Nanobody design against the RelE toxin of a Parcubacteria group bacterium

The target is the addiction module toxin RelE from the Parcubacteria group, or possibly one domain of it. The site lies mainly on its strands and loops, with a small contribution from a helix, and mixes hydrophobic side chains with many lysines and arginines.

Target sequence: MSFQLFYTQQSRKDLAGFDKKQVIQILNKLEFFINQRSPLKYAKPLTGPLKGLFRFRIGDFRAIFHKNTNNKITILTILTIKQRKDLY

Starting nanobody (VHH): EVQLVESGGGLVQPGGSLRLSCAASGFTFSDYMMSWVRQAPGKGLEWVSYIYVDGGITNYADSVKGRFTISRDNSKNTLYLQMNSLRAEDTASYYCARVSFDEYTYDVWGQGTLVTVSS

Modelled complex:
């Protein structure tokens, strides 16, 4: 089973709103997840309004993604990256 | 004012088709993932379908897969649901909803449009 990451225009726009250290942290962690034997073990399947989508947690960030498997290749498409709501 | 207004509901025979529309205003429609949600008489809310911001990713409840098609036209700020091969169990009020990734919920709802499938 092979896994690949793709980033939508919206997720790239989201990344552009974070500082350089945060972007590096996010990209490195996403690459780490997909290089594991079972990348989806690090993901939470979403329910309710987002049923069928998944989430990676990266420190204070959440990456929401769509999973599509075709011919033993699984593409994880990052749809949005949000920083966890703080008390501010 | 952020608004979603559904239209296109009505009475249709089993096996028939309807196309629902949802007109969006007061926000940048192309920035938001959208959903259709329905509520049958006397029942709770049932998610029907969602569509990503650019229309490139869609998903459907098993009960409607293959019969319903969600689409959007970002130039017209409009969400659509094409409903084919309608069944009595599709009778419901159909709501257009804006998805919030921050809370994993719907933060804006329309008032709904009634679809009745009956002979």
């Amino acid at each position: 089973m092979s896994f690949q990451l793709f980033y939508t225009q919206q997720s790239r726009k989201d990344l552009a709103g974070f500082d350089k250290k945060q972007v590096i942290q996010i990209l490195n962690k996403l690459e780490f997840f997909i290089n594991q034997r079972s990348p989806l073990k690090y993901a939470k399947p979403l329910t309710g309004p987002l049923k069928g989508l998944f989430r990676f947690r990266i420190g204070d960030f959440r990456a929401i993604f769509h999973k599509n498997t075709n011919n033993k290749i699984t593409i994880l498409t990052i749809l949005t990256i949000k920083q966890r709501k703080d008390l501010y | 004012e952020v608004q979603l207004v559904e239209s296109g509901g009505g009475l249709v025979q089993p096996g028939g088709s309807l196309r629902l529309s949802c007109a969006a205003s007061g926000f940048t429609f192309s920035d938001y993932m959208m959903s259709w949600v329905r509520q049958a008489p006397g029942k709770g809310l049932e998610w029907v379908s969602y569509i990503y911001v650019d229309g490139g990713i869609t998903n459907y409840a098993d009960s409607v897969k293959g019969r319903f098609t969600i689409s959007r036209d970002n130039s017209k700020n409009t969400l659509y649901l094409q409903m084919n091969s309608l069944r009595a169990e599709d009778t419901a009020s159909y709501y257009c909803a804006r998805v919030s990734f921050d809370e994993y919920t719907y933060d804006v709802w329309g008032q709904g449009t009634l679809v009745t499938v009956s002979s």

Residues are numbered sequentially along each chain, not by an antibody scheme. All structures and changes in binding described here are computed, and none is measured.

In the starting model, the nanobody's CDR2 meets the target around Thr8, Lys51, Leu53, His66 and Leu79. Its CDR3 runs from the target's Pro49 and Leu50 across Ile64 to Thr80, Lys82 and Lys85, and CDR1 also reaches Leu50. Each candidate is made from the best design so far and compared with it, beginning with the starting nanobody.

1. F101S, in CDR3, makes predicted affinity fall sharply. The binder's Phe101 lies against the target's Leu50, Ile64, Thr80 and Lys82, a surface with plenty of nonpolar carbon. Serine is too small and polar to cover it, which probably explains the loss, although the candidate cannot be placed reliably enough to read its contacts.

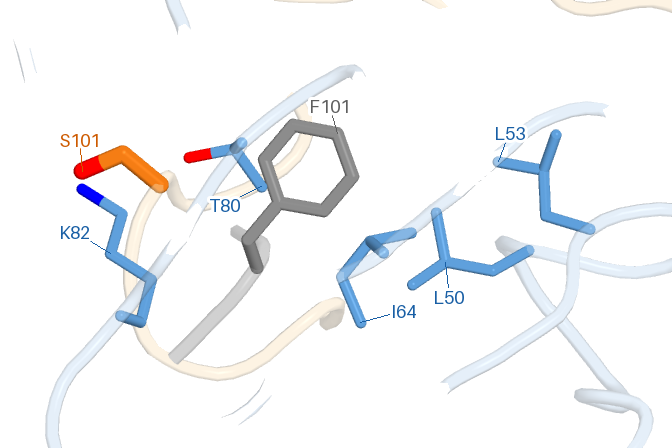
F101S is overlaid on the earlier design's pose near Leu50, Ile64, Thr80 and Lys82, with the old side chain in gray, the new one in orange and target residues in blue. In every panel, a dashed line is a polar contact in that particular model; the text goes by what most predictions agree on, which may be fewer bonds.

2. With Y50I, in CDR2, the nanobody is predicted to bind far more weakly. Its Tyr50 rests against the target's Leu50 and Leu53 and hydrogen-bonds to the backbone of Lys51. The isoleucine variant has no dependable binding geometry. Isoleucine is hydrophobic but shorter and without a hydrogen-bond donor, so nonpolar character alone seems insufficient.

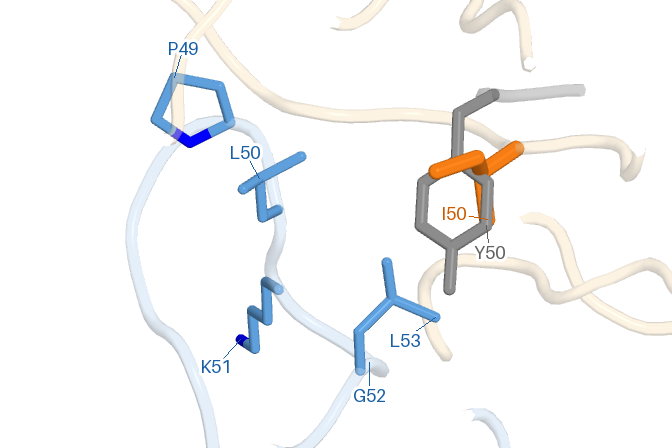
Y50I is shown beside the target's Pro49 to Leu53.

3. Y52D, also in CDR2, brings a large fall in predicted affinity. The binder's Tyr52 lies against the target's Thr8 and Leu79, and hydrogen-bonds to Thr8 and the Leu79 backbone. With aspartate, the placement of the nanobody becomes uncertain. A short, charged side chain probably replaces neither the ring's surface nor its reach.

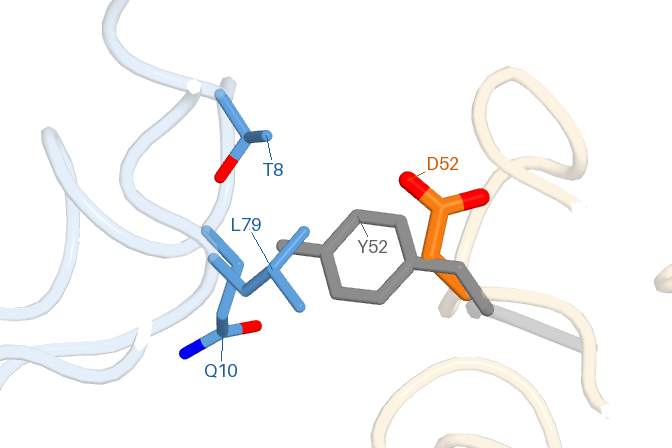
Y52D is shown with the target's Thr8, Gln10 and Leu79.

4. M33F, in CDR1, leaves predicted affinity about the same. The binder's Met33 touches the target's Leu50, while phenylalanine also reaches Leu53 and Leu79, and the binder's Val53 gains a contact with the target's Gln10. The ring is accommodated, but the extra contacts bring no clear benefit, and methionine stays.

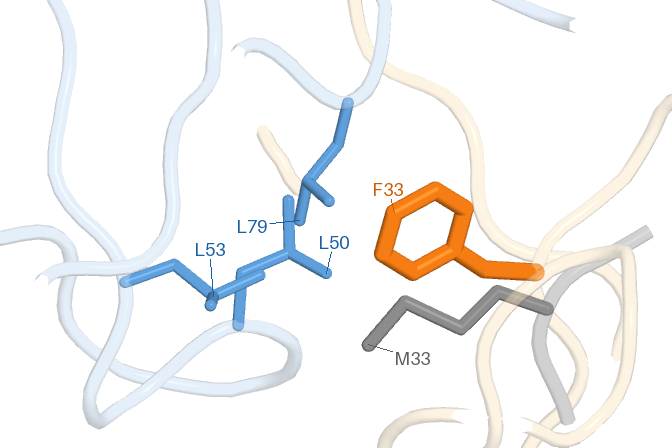
M33F is shown among the target's Leu50, Leu53 and Leu79.

5. The F101N candidate is predicted to bind much more weakly. Asparagine is larger than the serine tried here earlier, yet again no reliable complex emerges. Both results suggest that the surface around the target's Leu50 and Ile64 needs a large nonpolar partner.

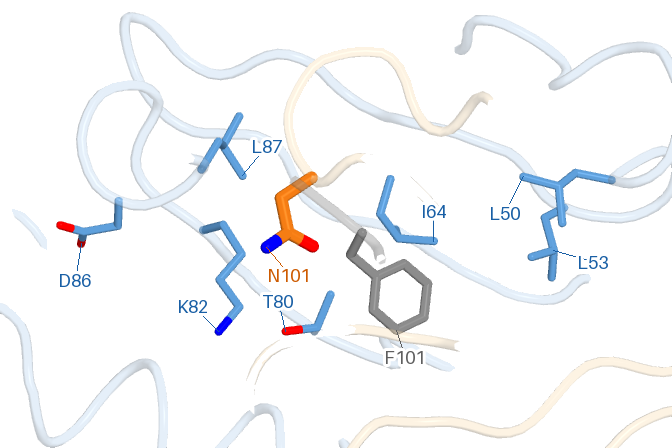
F101N is shown near the target's Leu50, Leu53, Ile64, Thr80 and Lys82.

6. With E103K/Y104E, in CDR3, predicted affinity rises. The binder's Tyr104 touches the target's Leu50 and Ile64. Glutamate keeps the Leu50 contact and gives up Ile64, but forms a salt bridge with the target's Arg62. The binder's residue 103 has no persistent contact before or after, and its Phe101 loses touch with the target's Lys82. The new charge pair is a plausible cause of the gain, though neither mutation is tested alone. Both are carried forward in the best design so far.

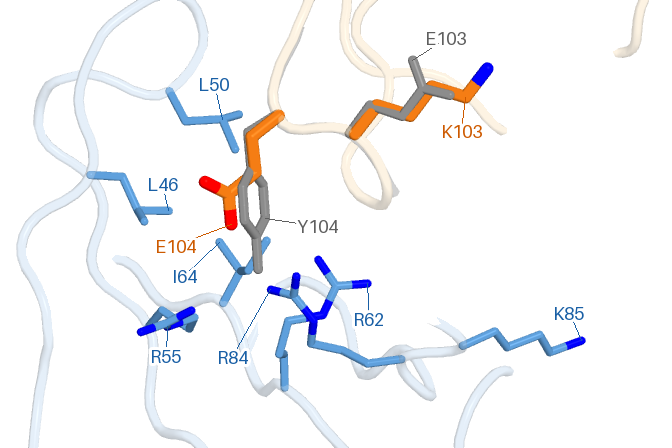
E103K/Y104E is shown with the target's Leu50, Arg55, Arg62 and Ile64.

7. T105S, in CDR3, makes no appreciable difference to predicted affinity. Threonine and serine both only graze the target's Pro49, so the lost methyl group seems to matter little. Elsewhere, the binder's Tyr50 gains contact with the target's Lys51, while the binder's Val99 loses the target's Leu50. The mutation is not kept.

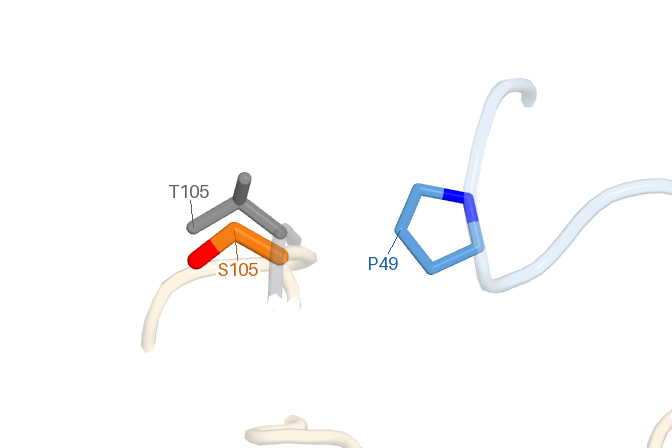
T105S is shown next to the target's Pro49.

8. Predicted affinity falls steeply with Y50Q. In the best design so far, the binder's Tyr50 hydrogen-bonds to the target's Lys51 backbone and leans against Leu53. Glutamine could donate a hydrogen bond, but this candidate cannot be positioned with any certainty. Taken with isoleucine, it suggests that the position needs a broad ring and a donor together.

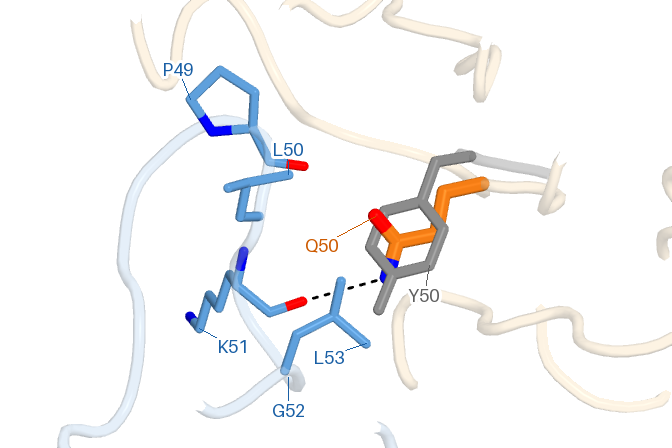
Y50Q is shown alongside the target's Leu50, Lys51 and Leu53.

9. The D102K candidate, changed in CDR3, is predicted to bind about as tightly as the best design so far. There, the binder's Asp102 forms a salt bridge with the target's Arg62, hydrogen-bonds to it through its own backbone, and touches Lys82. Lysine exchanges these for contacts with the target's Asp86 and Leu87. That a charge reversal is tolerated suggests this salt bridge is dispensable, or that the new contacts compensate. Aspartate stays.

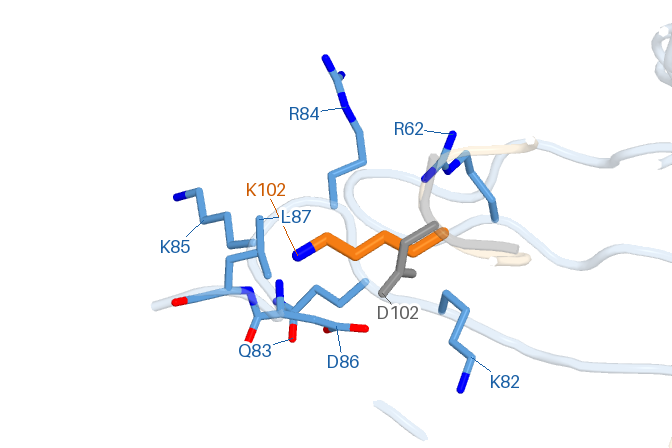
D102K is shown with the target's Arg62 and the stretch from Lys82 to Leu87.

10. Y52N lowers predicted affinity greatly. Asparagine is close to the earlier aspartate in shape but neutral, and it too leaves the complex poorly defined. Charge alone is therefore unlikely to explain the aspartate result. More probably, both are too small to reproduce the tyrosine's packing and hydrogen bonds at the target's Thr8 and Leu79.

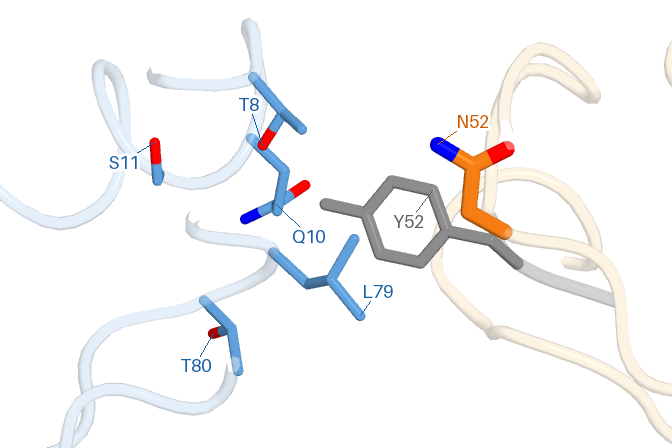
Y52N is shown near the target's Thr8, Gln10, Leu79 and Thr80.

11. With S35D, in CDR1, the nanobody is predicted to bind more weakly. Serine and aspartate alike only brush the target's Pro49, so the contacts do not explain the fall. One possibility is that a charge is costly in this usually sheltered part of a nanobody.

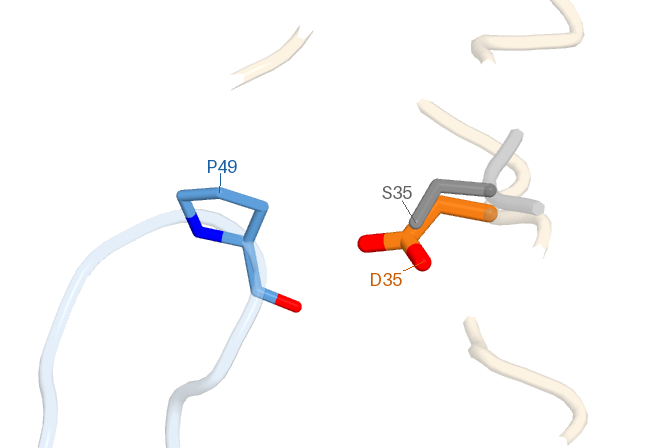
S35D is shown beside the target's Pro49.

12. Predicted affinity holds roughly steady with T105Y. Tyrosine sits against the target's Pro49, which the binder's Thr105 only skims. Aromatic rings often pair well with proline, but here the closer contact yields no clear gain. With serine also tolerated, the position appears permissive, and threonine is retained.

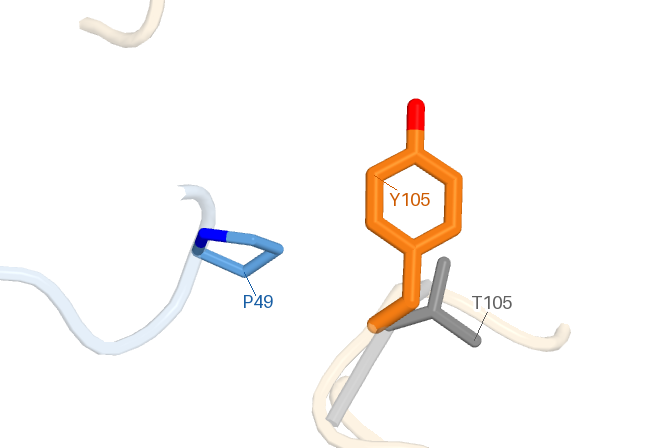
T105Y is shown with the target's Pro49.

13. The Y52L candidate is predicted to bind far more weakly. Leucine offers a nonpolar surface for the target's Leu79, but its side chain cannot hydrogen-bond to Thr8 or the Leu79 backbone, and the modelled arrangement is again unreliable. Charged, polar and aliphatic replacements all fare badly, which points to the tyrosine's combination of ring and hydroxyl.

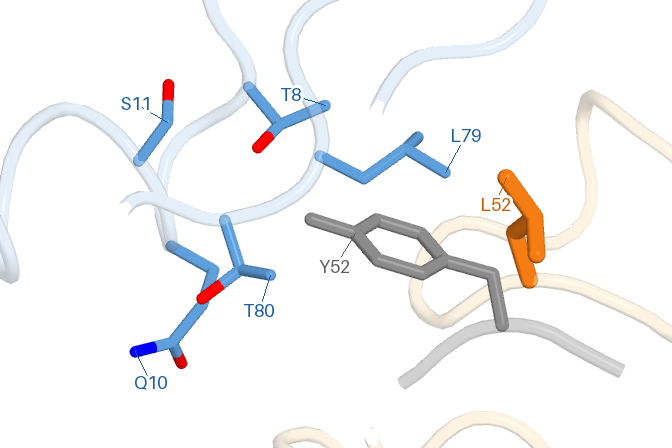
Y52L is shown near the target's Thr8, Gln10, Ser11 and Leu79.

14. D102Q raises predicted affinity. The backbone of the binder's residue 102 keeps its hydrogen bond to the target's Arg62. The salt bridge and the Lys82 contact go, and glutamine instead hydrogen-bonds to the backbone of the target's Gln83. Its longer, neutral amide may suit this edge of the site better than aspartate, and it gives Arg62 and Gln83 hydrogen bonds that lysine does not. This candidate becomes the best design so far.

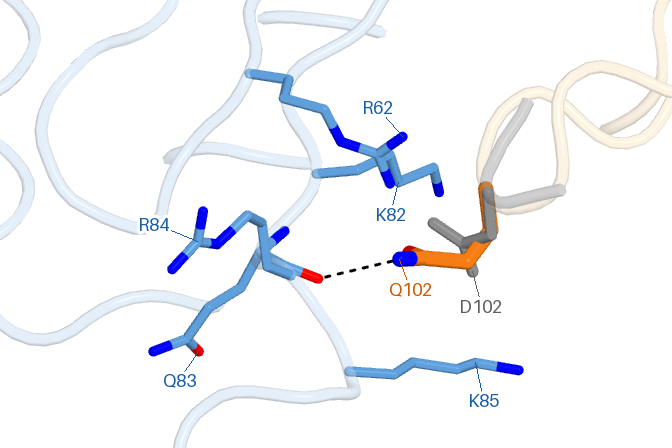
D102Q is shown with the target's Arg62, Lys82, Gln83 and Lys85.

15. N59S, in CDR2, makes predicted affinity fall. In the best design so far, the binder's Asn59 only lightly touches the target's Lys51 and Gly52, and serine has no lasting contact at all. The binder's Tyr50 also loses its hydrogen bond to the target's Lys51 backbone, and the binder's Ile57 loses the target's Leu79. Asparagine may therefore help by holding its neighbors in place.

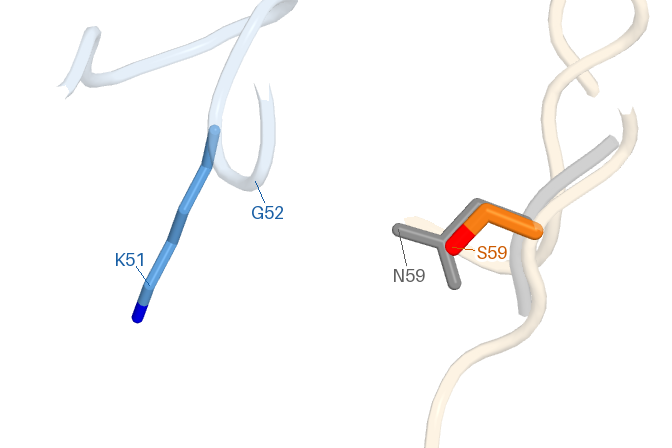
N59S is shown beside the target's Lys51 and Gly52.

16. With Y50W, the nanobody is predicted to bind more tightly. Like tyrosine, tryptophan hydrogen-bonds to the target's Lys51 backbone and rests against Leu53, while the binder's Ile57 loses contact with the target's Leu79. The contacts alone do not account for the gain. The larger indole may fill the space better while still offering a donor, a pairing that isoleucine and glutamine lack. The mutation joins the best design so far.

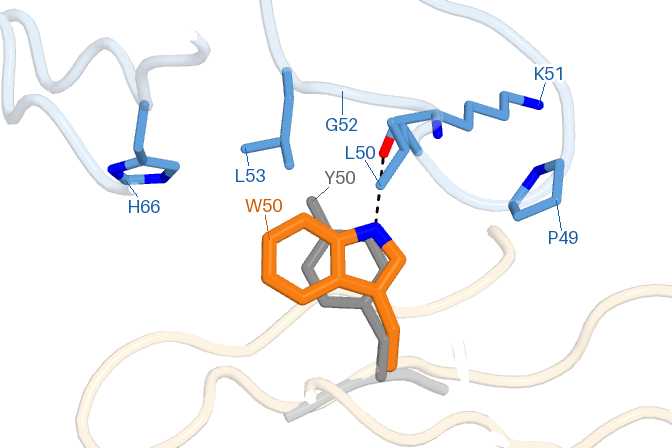
Y50W is shown with the target's Pro49 to Leu53 and His66.

17. W50A produces a large fall in predicted affinity. Alanine keeps neither the hydrogen bond to the target's Lys51 backbone nor the Leu53 contact. The binder's Met33, Phe101 and Gln102 also lose, respectively, contact with the target's Leu50, contact with Lys82 and the backbone hydrogen bond to Arg62, although Gln102 now touches Lys82. These scattered changes suggest that the ring helps seat the whole nanobody. Tryptophan stays.

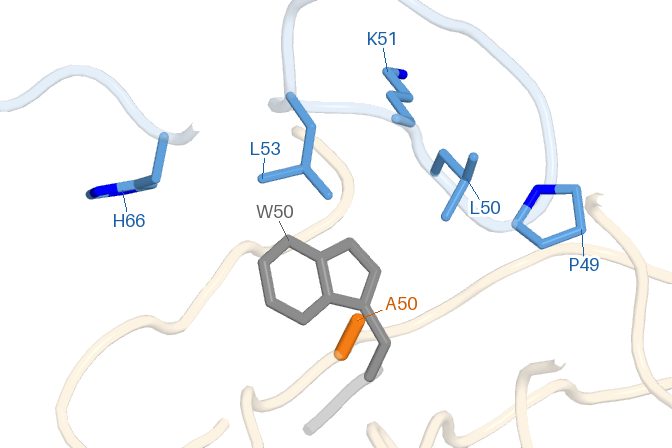
W50A is shown near the target's Leu50, Lys51, Leu53 and His66.

The best design overall is candidate 16, which carries Y50W/D102Q/E103K/Y104E. It is predicted to bind far more tightly than the starting nanobody, and its interface is modelled with confidence.

Final sequence: EVQLVESGGGLVQPGGSLRLSCAASGFTFSDYMMSWVRQAPGKGLEWVSWIYVDGGITNYADSVKGRFTISRDNSKNTLYLQMNSLRAEDTASYYCARVSFQKETYDVWGQGTLVTVSS

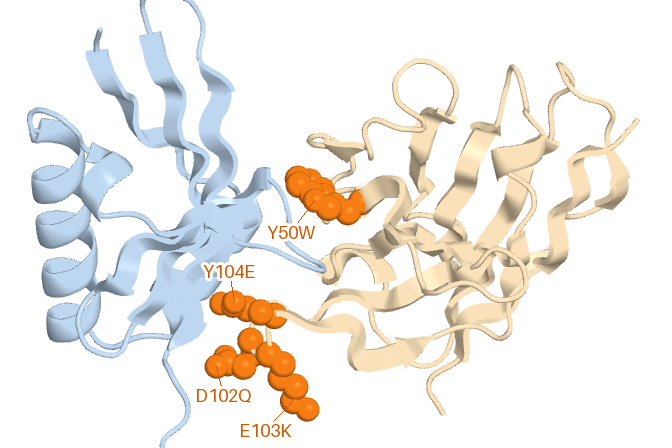
The final complex is shown with the target in pale blue, the binder in pale orange and the side chains that differ from the start as orange spheres.

The predictions favor a binder built around aromatic side chains at positions 50, 52 and 101. Position 50 does best with a large ring that covers the target's Leu53 and donates a hydrogen bond to the Lys51 backbone, with tryptophan ahead of tyrosine. Position 52 favors tyrosine against the target's Thr8 and Leu79, and position 101 favors phenylalanine over the target's Leu50, Ile64, Thr80 and Lys82. Every non-aromatic replacement tried at these positions is predicted to weaken binding greatly.

Around this core, the predictions favor well-placed polar groups. The binder's Glu104, introduced together with Lys103, forms salt bridges with the target's Arg55 and Arg62 in the final model, and the binder's Gln102 reaches the target's Gln83 backbone. Asparagine is worth keeping at binder position 59, where it hydrogen-bonds to the target's Lys51 backbone in that model. Acidic residues are not favored simply because the site is basic: aspartate is best avoided at binder positions 35 and 52, and glutamine outdoes it at 102. Extra aromatic bulk at binder positions 33 and 105 is tolerated but brings no clear predicted gain.